The antibody Fv described here covers a patch of strands and loops on YqfC, a sporulation protein from Bacillota, where lysine and arginine side chains lie among hydrophobic ones. All structures and effects on binding below come from computation, and none has been measured.

Target sequence: MGKGRMILQRLADGADLSAEPLPGQPIVEIAGDRRVLIENHFGVKEYSREKIGVKVKYGLVCVCGCNLELIRMTKEQLIISGRIDAVTLIRRG

Starting antibody, the first lead: VH: QVQLQESGAGLVKPSETLSLTCGVAGGSIGDFFLSWIRQPPGKGLEWIGEIFLAEYTFYNPSLKSRVTISVDTSKSQFSLKLSSVTAADTAVYYCARSDEDEDSIIEFAYWGQGTLVTVSS VL: DIQMTQSPSILSASVGDRVTITCRASQSVGNFLAWYQQKPGKAPTLVIYDASRLASGVPSRFSGTESGTEFTLTISSLQPDDFATYYCQQYYGALPTFGQGTKLEIK

Computed backbone of the complex, before any changes:
């Protein structure tokens, strides 16, 4: 249990806050129009300069744009750079 | 129990189109990754491609120009078409379906029995 | 493309032996690696996923480990049912790829 979890615990004690995010669900951060960071990913499904598809628990995260490249890809996080035109959540029903 | 079964012609002439169908029982066909994998006799396994949500297709780049994977939701089936076949396409063809664990996606969790397709004059 | 290289290609062993099969990825694949068992005339069946997790119904004598880009399948006490060909497979990259296989034969 990390430091951030203890902080959220203190807030929950004073408010009606939800429990922690479900295990395995992705965290997708969009930094301006130039970067997308994805945590809790299951690898890449599609890779080109115009489209990068990333497997996540609910399905896929599709990042569309131009001059896209993976500038970091580890088991913990994946960072896409380039001109970001769209981030689409493709989820199973 | 999820059950998959391949069907189709076991003999295909060179330059023609290989066509196989996989029936899927025991779950929604559109909720999973649905894959085709092949194995030449006595050799290793090669992923051909897959389809997600009956719409999103992903193909092995070495086969992409010749491969079409599609879904017939009303029949709980998905299909493989491989055009312009040669003797190099002789293999046992498997269909597969994904599953999910608590915090994982298992891409080839269930496999069909496999069907041999021979490309010969 | 991510190449998966298995060793050995053929492994001869006796019932009761501890056996180890190795798979090396040409680049990092995280823990997105599976092991399959295939008997002659049969489809592959999943043994290990996420490098170290046992698939449902797989005996506990099977285990998987990872170190960097090297992955190991271990059978702690070989049983008659375990003689088969074993394949590793990565699902990290856009193109899923398999190792060339390791045939485990009775000595």
């Amino acid at each position: 249990m990390g430091k951030g979890r203890m902080i959220l615990q203190r807030l929950a004690d004073g408010a009606d806050l939800s429990a922690e995010p479900l295990p395995g669900q992705p965290i997708v951060e969009i930094a301006g129009d130039r970067r997308v960071l994805i945590e809790n990913h299951f690898g890449v499904k599609e890779y080109s300069r115009e489209k990068i598809g990333v497997k996540v628990k609910y399905g896929l995260v599709c990042v569309c744009g131009c001059n896209l490249e993976l500038i970091r890809m580890t088991k913990e996080q994946l960072i896409i750079s380039g001109r970001i035109d769209a981030v689409t959540l493709i989820r199973r029903g | 129990q999820v059950q998959l079964q391949e069907s189709g012609a076991g003999l295909v002439k060179p330059s023609e189109t290989l066509s196989l169908t996989c029936g899927v029982a025991g779950g929604s066909i559109g909720d999973f990754f649905l894959s085709w994998i092949r194995q030449p006799p006595g050799k290793g396994l090669e992923w051909i491609g897959e389809i997600f949500l009956a719409e999103y297709t992903f193909y092995n780049p070495s086969l992409k120009s010749r491969v079409t994977i599609s879904v017939d939701t009303s029949k709980s089936q998905f299909s493989l078409k491989l055009s312009s076949v040669t003797a190099a396409d002789t293999a046992v063809y498997y269909c597969a379906r994904s599953d999910e664990d608590e915090d994982s996606i298992i891409e080839f969790a269930y496999w069909g029995q496999g069907t041999l397709v021979t490309v010969s004059s | 493309d991510i190449q998966m290289t298995q060793s050995p290609s053929i492994l001869s062993a006796s019932v009761g032996d501890r056996v180890t099969i190795t798979c090396r990825a040409s680049q990092s694949v995280g823990n997105f690696l599976a092991w399959y068992q295939q008997k002659p005339g049969k489809a592959p069946t999943l043994v290990i996923y996420d490098a170290s997790r046992l698939a449902s119904g797989v005996p506990s004598r099977f285990s998987g480990t990872e170190s960097g880009t090297e992955f190991t399948l271990t059978i702690s006490s070989l049983q008659p049912d375990d003689f088969a060909t074993y394949y590793c497979q990565q699902y990290y990259g856009a193109l899923p790829t398999f190792g060339q296989g390791t045939k485990l034969e009775i000595k």

Residues are numbered sequentially along each chain, not by an antibody scheme.

What does heavy-chain p.Phe58Leu/p.Ile105Leu do? Phe58 in CDR-H2 rests against target Lys45, Glu46 and Leu60, while Ile105 in CDR-H3 meets target Phe42.

Prediction: The modelled interaction gets much weaker. The design has no reliable pose, so contacts cannot explain the loss or assign it to either mutation.

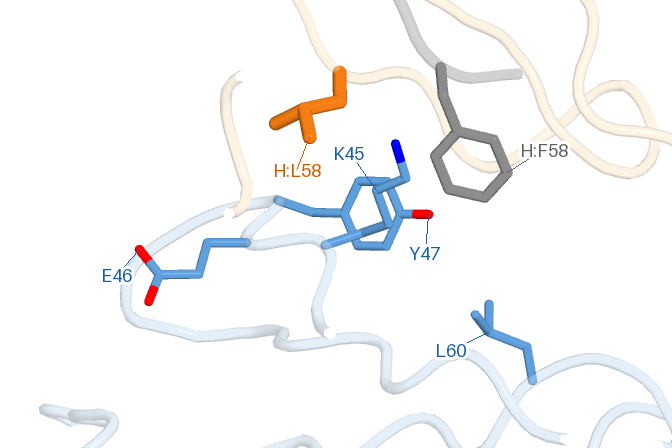
Heavy-chain p.Phe58Leu near target Lys45, Glu46, Tyr47 and Leu60, with the old side chain gray, the new one orange and target residues blue. These views use one predicted model apiece and draw its polar contacts as dashes; only those that persist from model to model count as bonds in the text.

How does heavy-chain p.Leu53Gln/p.Glu107Arg fare? Leu53 in CDR-H2 touches target Arg92, and Glu107 in CDR-H3 forms salt bridges with target Lys45 and Lys55.

Prediction: A far weaker modelled interaction results, with no trustworthy placement. Putting a positive charge beside those lysines is a plausible cause, although the mutations are not tested separately.

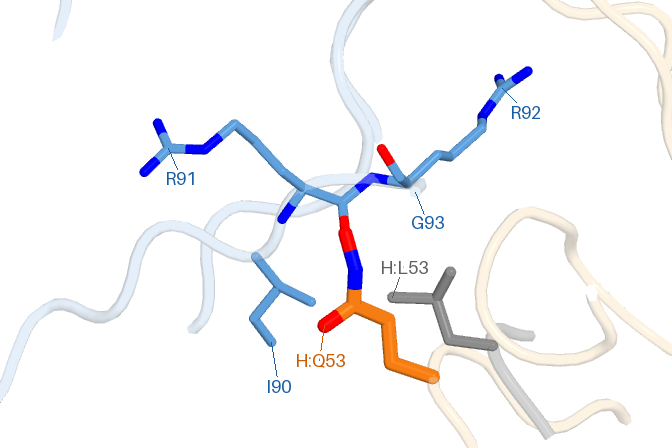
Heavy-chain p.Leu53Gln beside target Ile90, Arg91, Arg92 and Gly93.

What follows from heavy-chain p.Phe33Leu/p.Phe58Leu? Phe33 in CDR-H1 and Phe58 both lie against target Leu60, and Phe58 also reaches target Lys45 and Glu46.

Prediction: The modelled interaction weakens sharply, and the pose is uncertain. Removing both rings may leave this hydrophobic spot poorly covered.

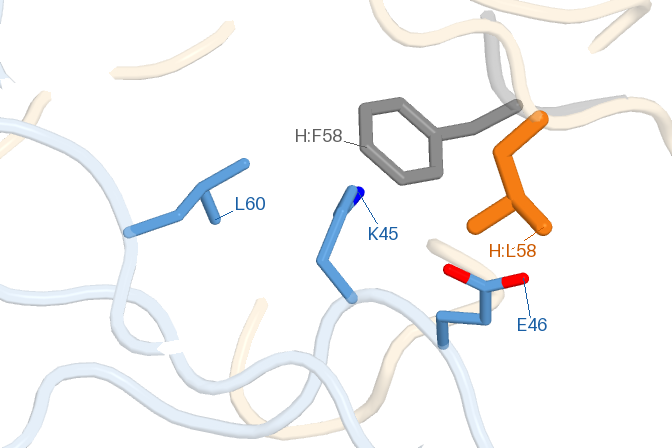
Heavy-chain p.Phe58Leu, overlaid on the earlier design's pose, with target Lys45, Glu46 and Leu60.

What happens with light-chain p.Gly30Glu/p.Phe32Val, in CDR-L1? Gly30 only grazes target Lys75, whereas Phe32 sits against target His41 and Phe42.

Prediction: The modelled interaction gets weaker, so the starting antibody remains the current lead. No dependable pose shows the new contacts. Valine may be too small to replace ring-to-ring packing, but the glutamate could also contribute.

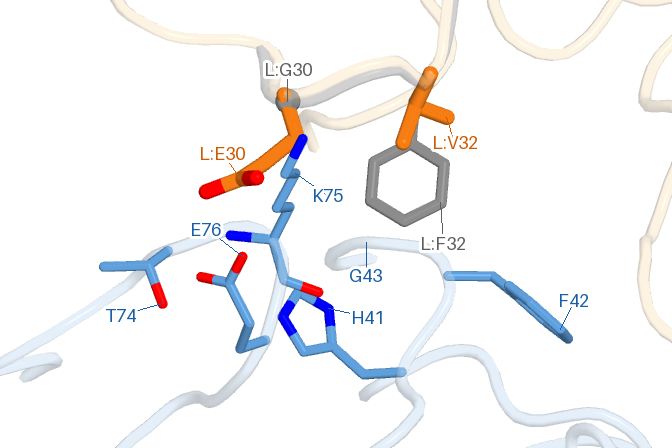
Light-chain p.Gly30Glu/p.Phe32Val, overlaid on the earlier design's pose, near target His41, Phe42 and Lys75.

What is the effect of light-chain p.Tyr92Gly/p.Ala94Pro, in CDR-L3? Both original residues make backbone hydrogen bonds with target Val44. Tyr92 also contacts target His41 and Met73 and bonds to the latter's backbone, while Ala94 touches target Val44 and Lys45.

Prediction: The modelled interaction gets stronger, and this design becomes the current lead. Gly92 keeps only the backbone bond. Pro94, lacking an amide hydrogen, gives up its bond but spreads across target Val44, Lys45, Glu46 and Tyr47. Heavy-chain Asp31, Phe33 and Phe52 gain contacts with target Gly93, Lys55 and Arg92, respectively. The Fv may be settling differently, and neither mutation can be credited alone.

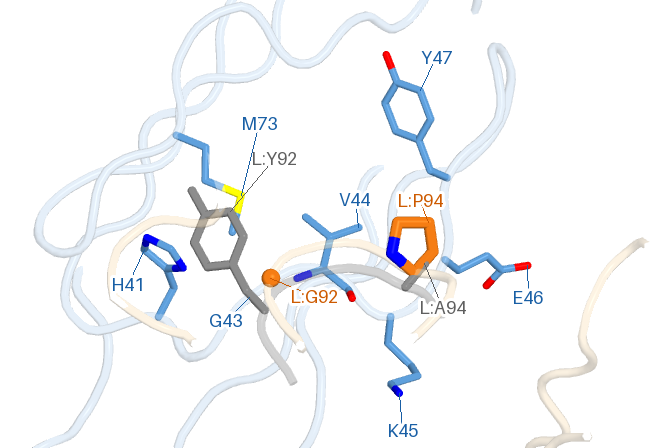
Light-chain p.Tyr92Gly/p.Ala94Pro with target His41, Val44, Lys45, Glu46, Tyr47 and Met73.

How does light-chain p.Pro94Glu compare? The proline lies along the target from Val44 to Tyr47.

Prediction: This design has a weaker modelled interaction than the current lead. Glu94 touches the same residues and restores the backbone bond to target Val44, so the cost may come from placing an acid near target Glu46.

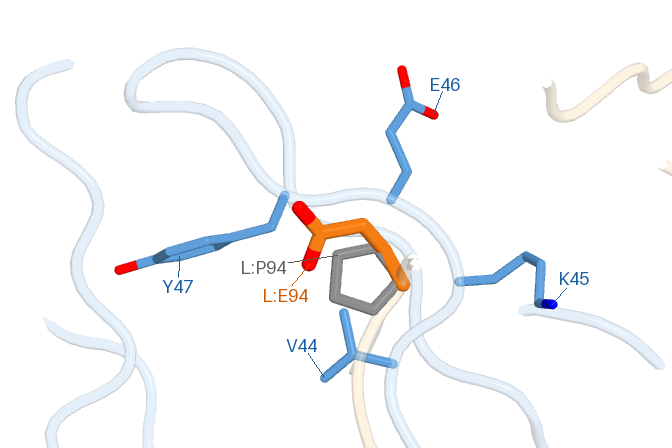
Light-chain p.Pro94Glu against target Val44, Lys45, Glu46 and Tyr47.

What does light-chain p.Gly93Trp change? This CDR-L3 glycine makes only glancing contact with target Val44.

Prediction: The modelled interaction strengthens, and Trp93 joins the current lead. Its large ring reaches target Tyr47, Leu70 and Met73, probably burying hydrophobic surface that glycine leaves open.

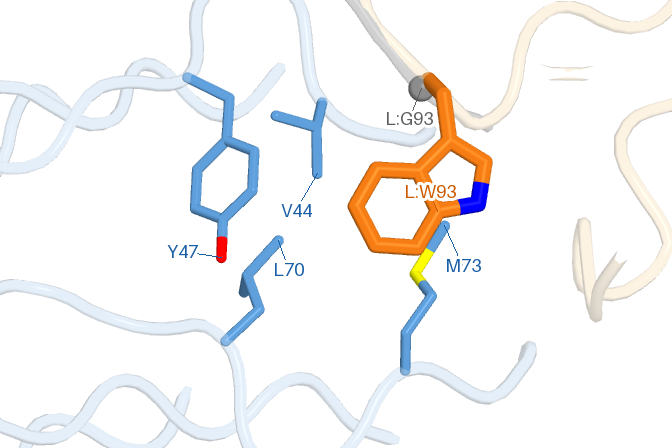
Light-chain p.Gly93Trp with target Val44, Tyr47, Leu70 and Met73.

What comes of light-chain p.Trp93Gly/p.Pro94Ala? Trp93 covers target Tyr47, Leu70 and Met73, and Pro94 spans target Val44 to Tyr47.

Prediction: The pair makes the modelled interaction weaker. Gly93 hardly reaches target Val44, and Ala94 touches only target Glu46 and Tyr47. Given the preceding design, losing the tryptophan probably explains at least part of the decline.

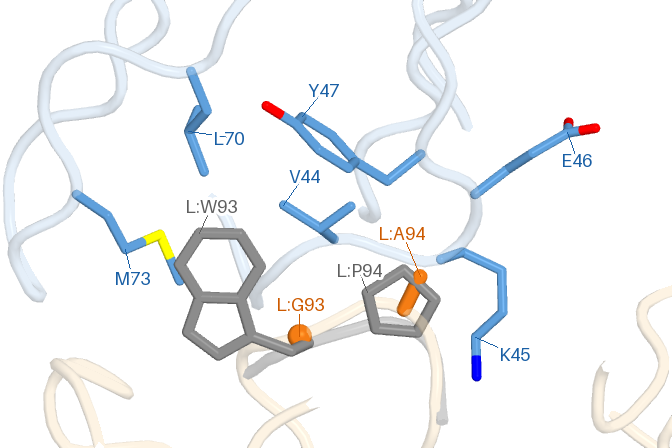
Light-chain p.Trp93Gly/p.Pro94Ala near target Val44 to Tyr47, Leu70 and Met73.

How does the interface respond to heavy-chain p.Asp31Glu/p.Leu53Pro? Asp31 in CDR-H1 leans on target Arg92, bonds to it through its own backbone, and hydrogen-bonds to the backbone of target Gly93. Leu53 now just brushes target Ile90, Arg91 and Arg92.

Prediction: The modelled interaction gets weaker. Glu31 keeps only the backbone bond to target Arg92, which Pro53 now rests against. The longer acid may fit poorly, or proline may strain CDR-H2.

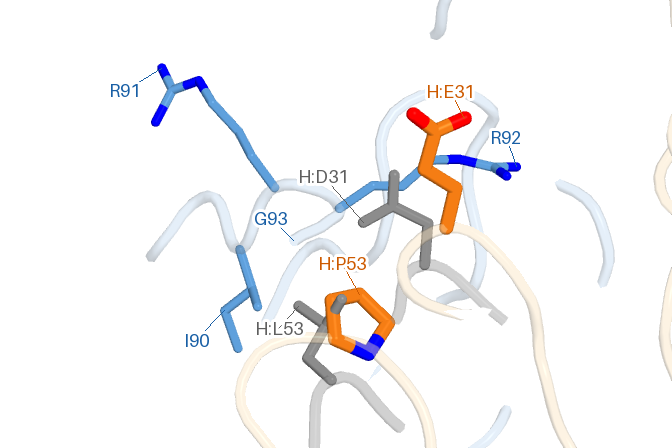
Heavy-chain p.Asp31Glu/p.Leu53Pro beside target Ile90, Arg91, Arg92 and Gly93.

What about heavy-chain p.Gly30Asn? This CDR-H1 glycine has no consistent contact with the target.

Prediction: The modelled interaction is essentially unchanged, and the current lead stays. Asn30 finds no steady partner either, which may explain the result. Elsewhere, heavy-chain Phe33 gains contact with target Leu60, while light-chain Tyr91 loses its backbone bond to target Lys55.

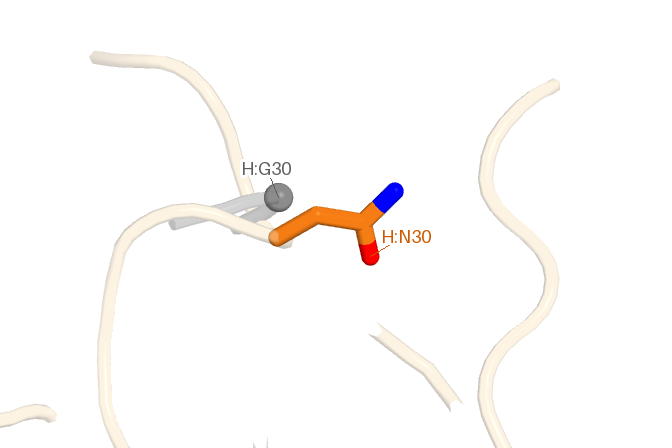
Heavy-chain p.Gly30Asn, with no target residue close enough to be drawn.

What does heavy-chain p.Phe58Ile do? In the current lead, the ring lies against target Lys45 and Glu46.

Prediction: The modelled interaction becomes much weaker. Ile58 retains only target Lys45. Heavy-chain Phe52 loses target Arg92 and light-chain Tyr91 loses its bond to target Lys55, although heavy-chain Ile105 gains contact with that lysine. Isoleucine branches close to the backbone, a shape that may sit badly against this strand.

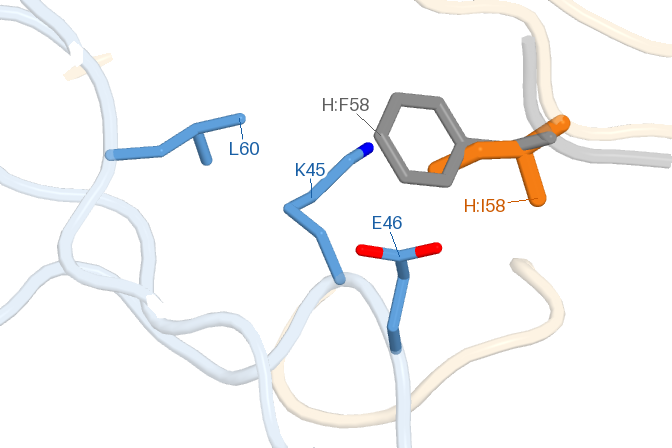
Heavy-chain p.Phe58Ile with target Lys45, Glu46 and Leu60.

How does heavy-chain p.Phe32Met/p.Ile105Leu fare? Phe32 in CDR-H1 skims target Arg92, and Ile105 contacts target Phe42.

Prediction: The modelled interaction holds about level, and neither mutation is kept. Met32 has no lasting target contact, while Leu105 touches target Phe42 and Lys55. A peripheral change and a conservative hydrophobic swap appear to be tolerated together.

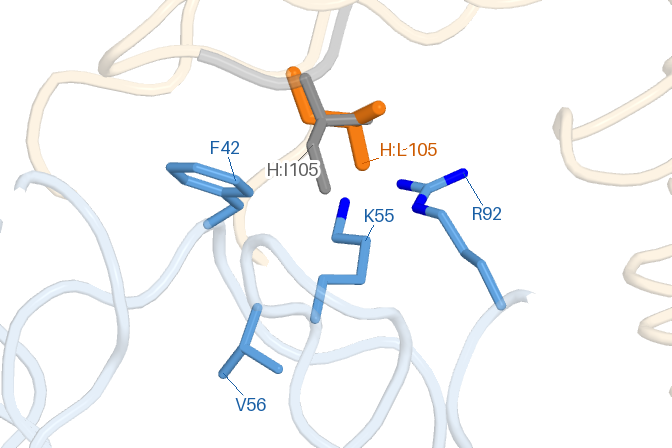
Heavy-chain p.Ile105Leu near target Phe42, Lys55, Val56 and Arg92.

What happens when heavy-chain p.Gly30Asn/light-chain p.Gly92Met are combined? Gly30 has no steady target partner, and Gly92 makes only its backbone bond with target Val44.

Prediction: A stronger modelled interaction makes this the current lead, with both mutations carried forward. Met92 keeps the bond and adds packing against target Met73 and Thr74, while Asn30 still lacks a partner. Heavy-chain Phe33 and Phe58 gain target Leu60, and heavy-chain Phe52 gains target Ile90, though heavy-chain Asp31 and Phe33 also shed some contacts. Since Asn30 alone makes little difference on the same lead, methionine is the likely source of the gain.

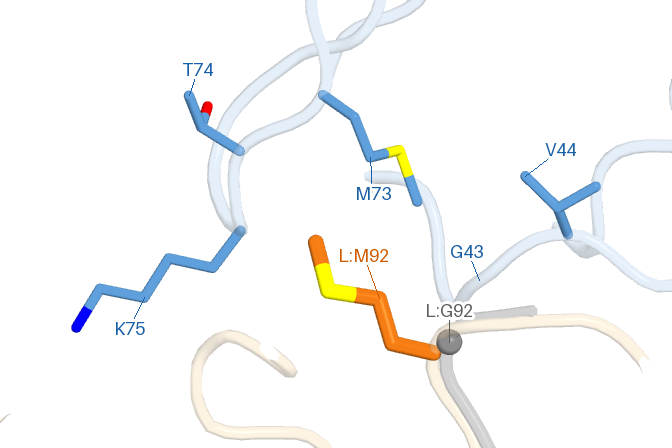
Light-chain p.Gly92Met with target Gly43, Val44, Met73, Thr74 and Lys75.

What is the effect of heavy-chain p.Glu102His? This CDR-H3 glutamate touches target Pro23 and bonds through its backbone to target Lys57.

Prediction: Little changes in the modelled interaction, and the mutation is left behind. His102 loses the Pro23 contact but keeps the backbone bond, which presumably depends little on the side chain.

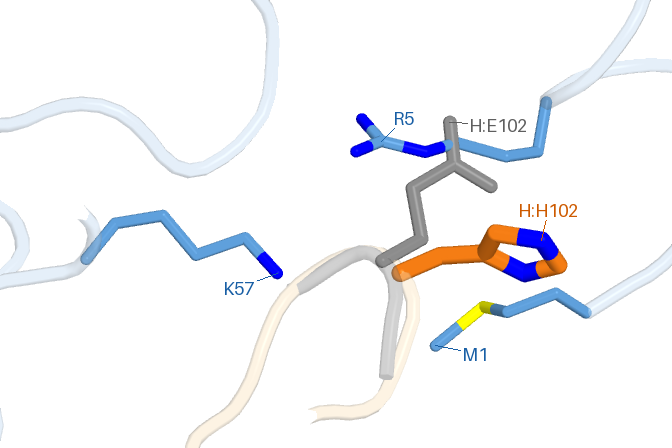
Heavy-chain p.Glu102His, with the old binder overlaid on the new pose, near target Met1, Arg5 and Lys57.

What follows from heavy-chain p.Ser98Asp? Ser98 in CDR-H3 makes no regular contact with the target.

Prediction: The modelled interaction gets stronger, and the design takes over as the current lead. Asp98 forms salt bridges with target Lys55 and Arg92, so charge pairing is the likely reason. Heavy-chain Asn30 also gains a backbone bond with target Gly93, and heavy-chain Phe33 reaches target Gly59 and Arg92, while heavy-chain Ile105 loses contact with target Lys55.

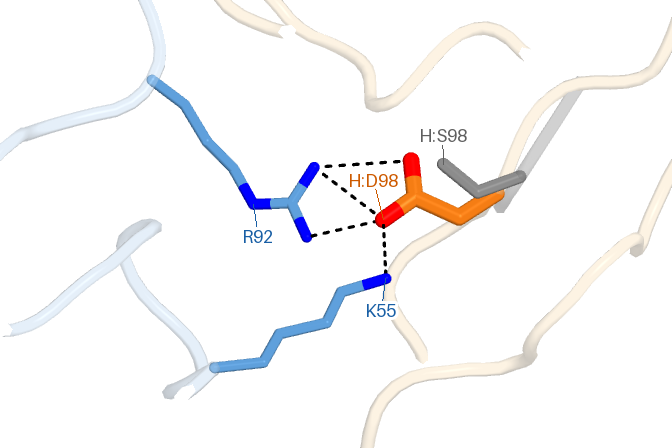
Heavy-chain p.Ser98Asp with target Lys55 and Arg92.

How does heavy-chain p.Phe58Leu behave alone? The ring now contacts target Lys45, Glu46 and Leu60.

Prediction: The modelled interaction is about as strong as before, and the current lead keeps Phe58. Leu58 holds target Lys45 and Glu46 but loses Leu60, and heavy-chain Glu50 gains packing against target Lys45. The ring thus seems dispensable here. The earlier large losses with Leu58 may reflect the accompanying mutations or a less forgiving starting interface.

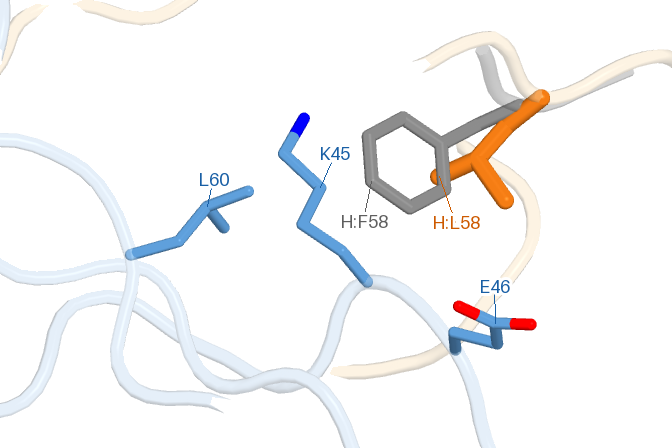
Heavy-chain p.Phe58Leu beside target Lys45, Glu46 and Leu60.

What does light-chain p.Pro94Ala do by itself? The proline currently rests on target Val44, Lys45 and Glu46.

Prediction: No clear shift appears in the modelled interaction, so Pro94 stays. Ala94 touches target Val44 and Lys45 and regains the backbone bond to Val44, which may offset the lost packing.

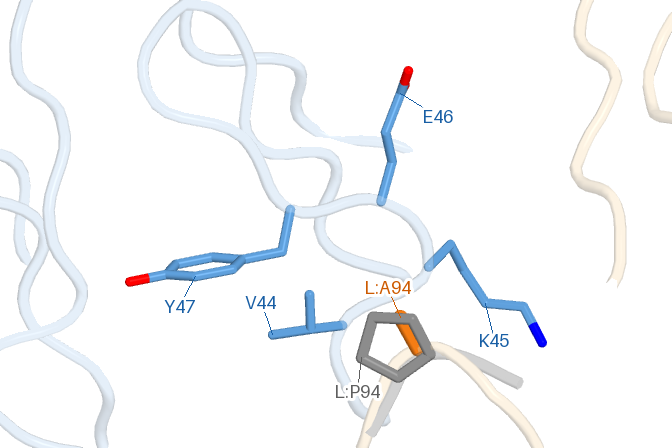
Light-chain p.Pro94Ala with target Val44, Lys45, Glu46 and Tyr47.

The best design overall carries heavy-chain p.Gly30Asn/p.Ser98Asp and light-chain p.Tyr92Met/p.Gly93Trp/p.Ala94Pro. Its modelled interaction is far stronger than that of the starting antibody, and its interface is predicted with confidence.

Final sequence: VH: QVQLQESGAGLVKPSETLSLTCGVAGGSINDFFLSWIRQPPGKGLEWIGEIFLAEYTFYNPSLKSRVTISVDTSKSQFSLKLSSVTAADTAVYYCARDDEDEDSIIEFAYWGQGTLVTVSS VL: DIQMTQSPSILSASVGDRVTITCRASQSVGNFLAWYQQKPGKAPTLVIYDASRLASGVPSRFSGTESGTEFTLTISSLQPDDFATYYCQQYMWPLPTFGQGTKLEIK

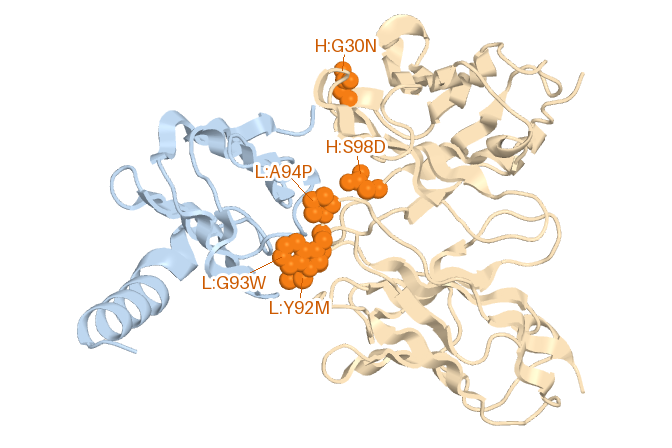
The whole final complex, with the target pale blue, the binder pale orange and side chains that differ from the start as orange spheres.

Against this target, the predictions favor acidic side chains facing the basic residues. Heavy-chain Asp98 pairs with target Lys55 and Arg92 and has the most direct support. Alongside it, heavy-chain Glu50 meets target Lys45, heavy-chain Glu100 meets target Lys57 and Arg92, and heavy-chain Glu107 meets target Lys45 and Lys55.

They also favor substantial hydrophobic side chains in CDR-L3: light-chain Trp93 over target Leu70 and Met73, and light-chain Met92 against target Met73 and Thr74, with its backbone bonded to target Val44. Light-chain position 94 suits a compact, uncharged proline or alanine. Heavy-chain Phe33 and Phe52 around target Leu60, and light-chain Phe32 at target His41 and Phe42, supply aromatic packing, though none is tested alone. Heavy-chain position 58 takes phenylalanine or, in the best design, leucine.

The predictions argue against isoleucine at heavy-chain 58, glutamate at light-chain 94 and glycine at light-chain 93. With less certainty, because the mutations come in pairs, they also discourage reversing the charge at heavy-chain 107, shrinking the rings at heavy-chain 33 or light-chain 32, and combining heavy-chain Glu31 with Pro53.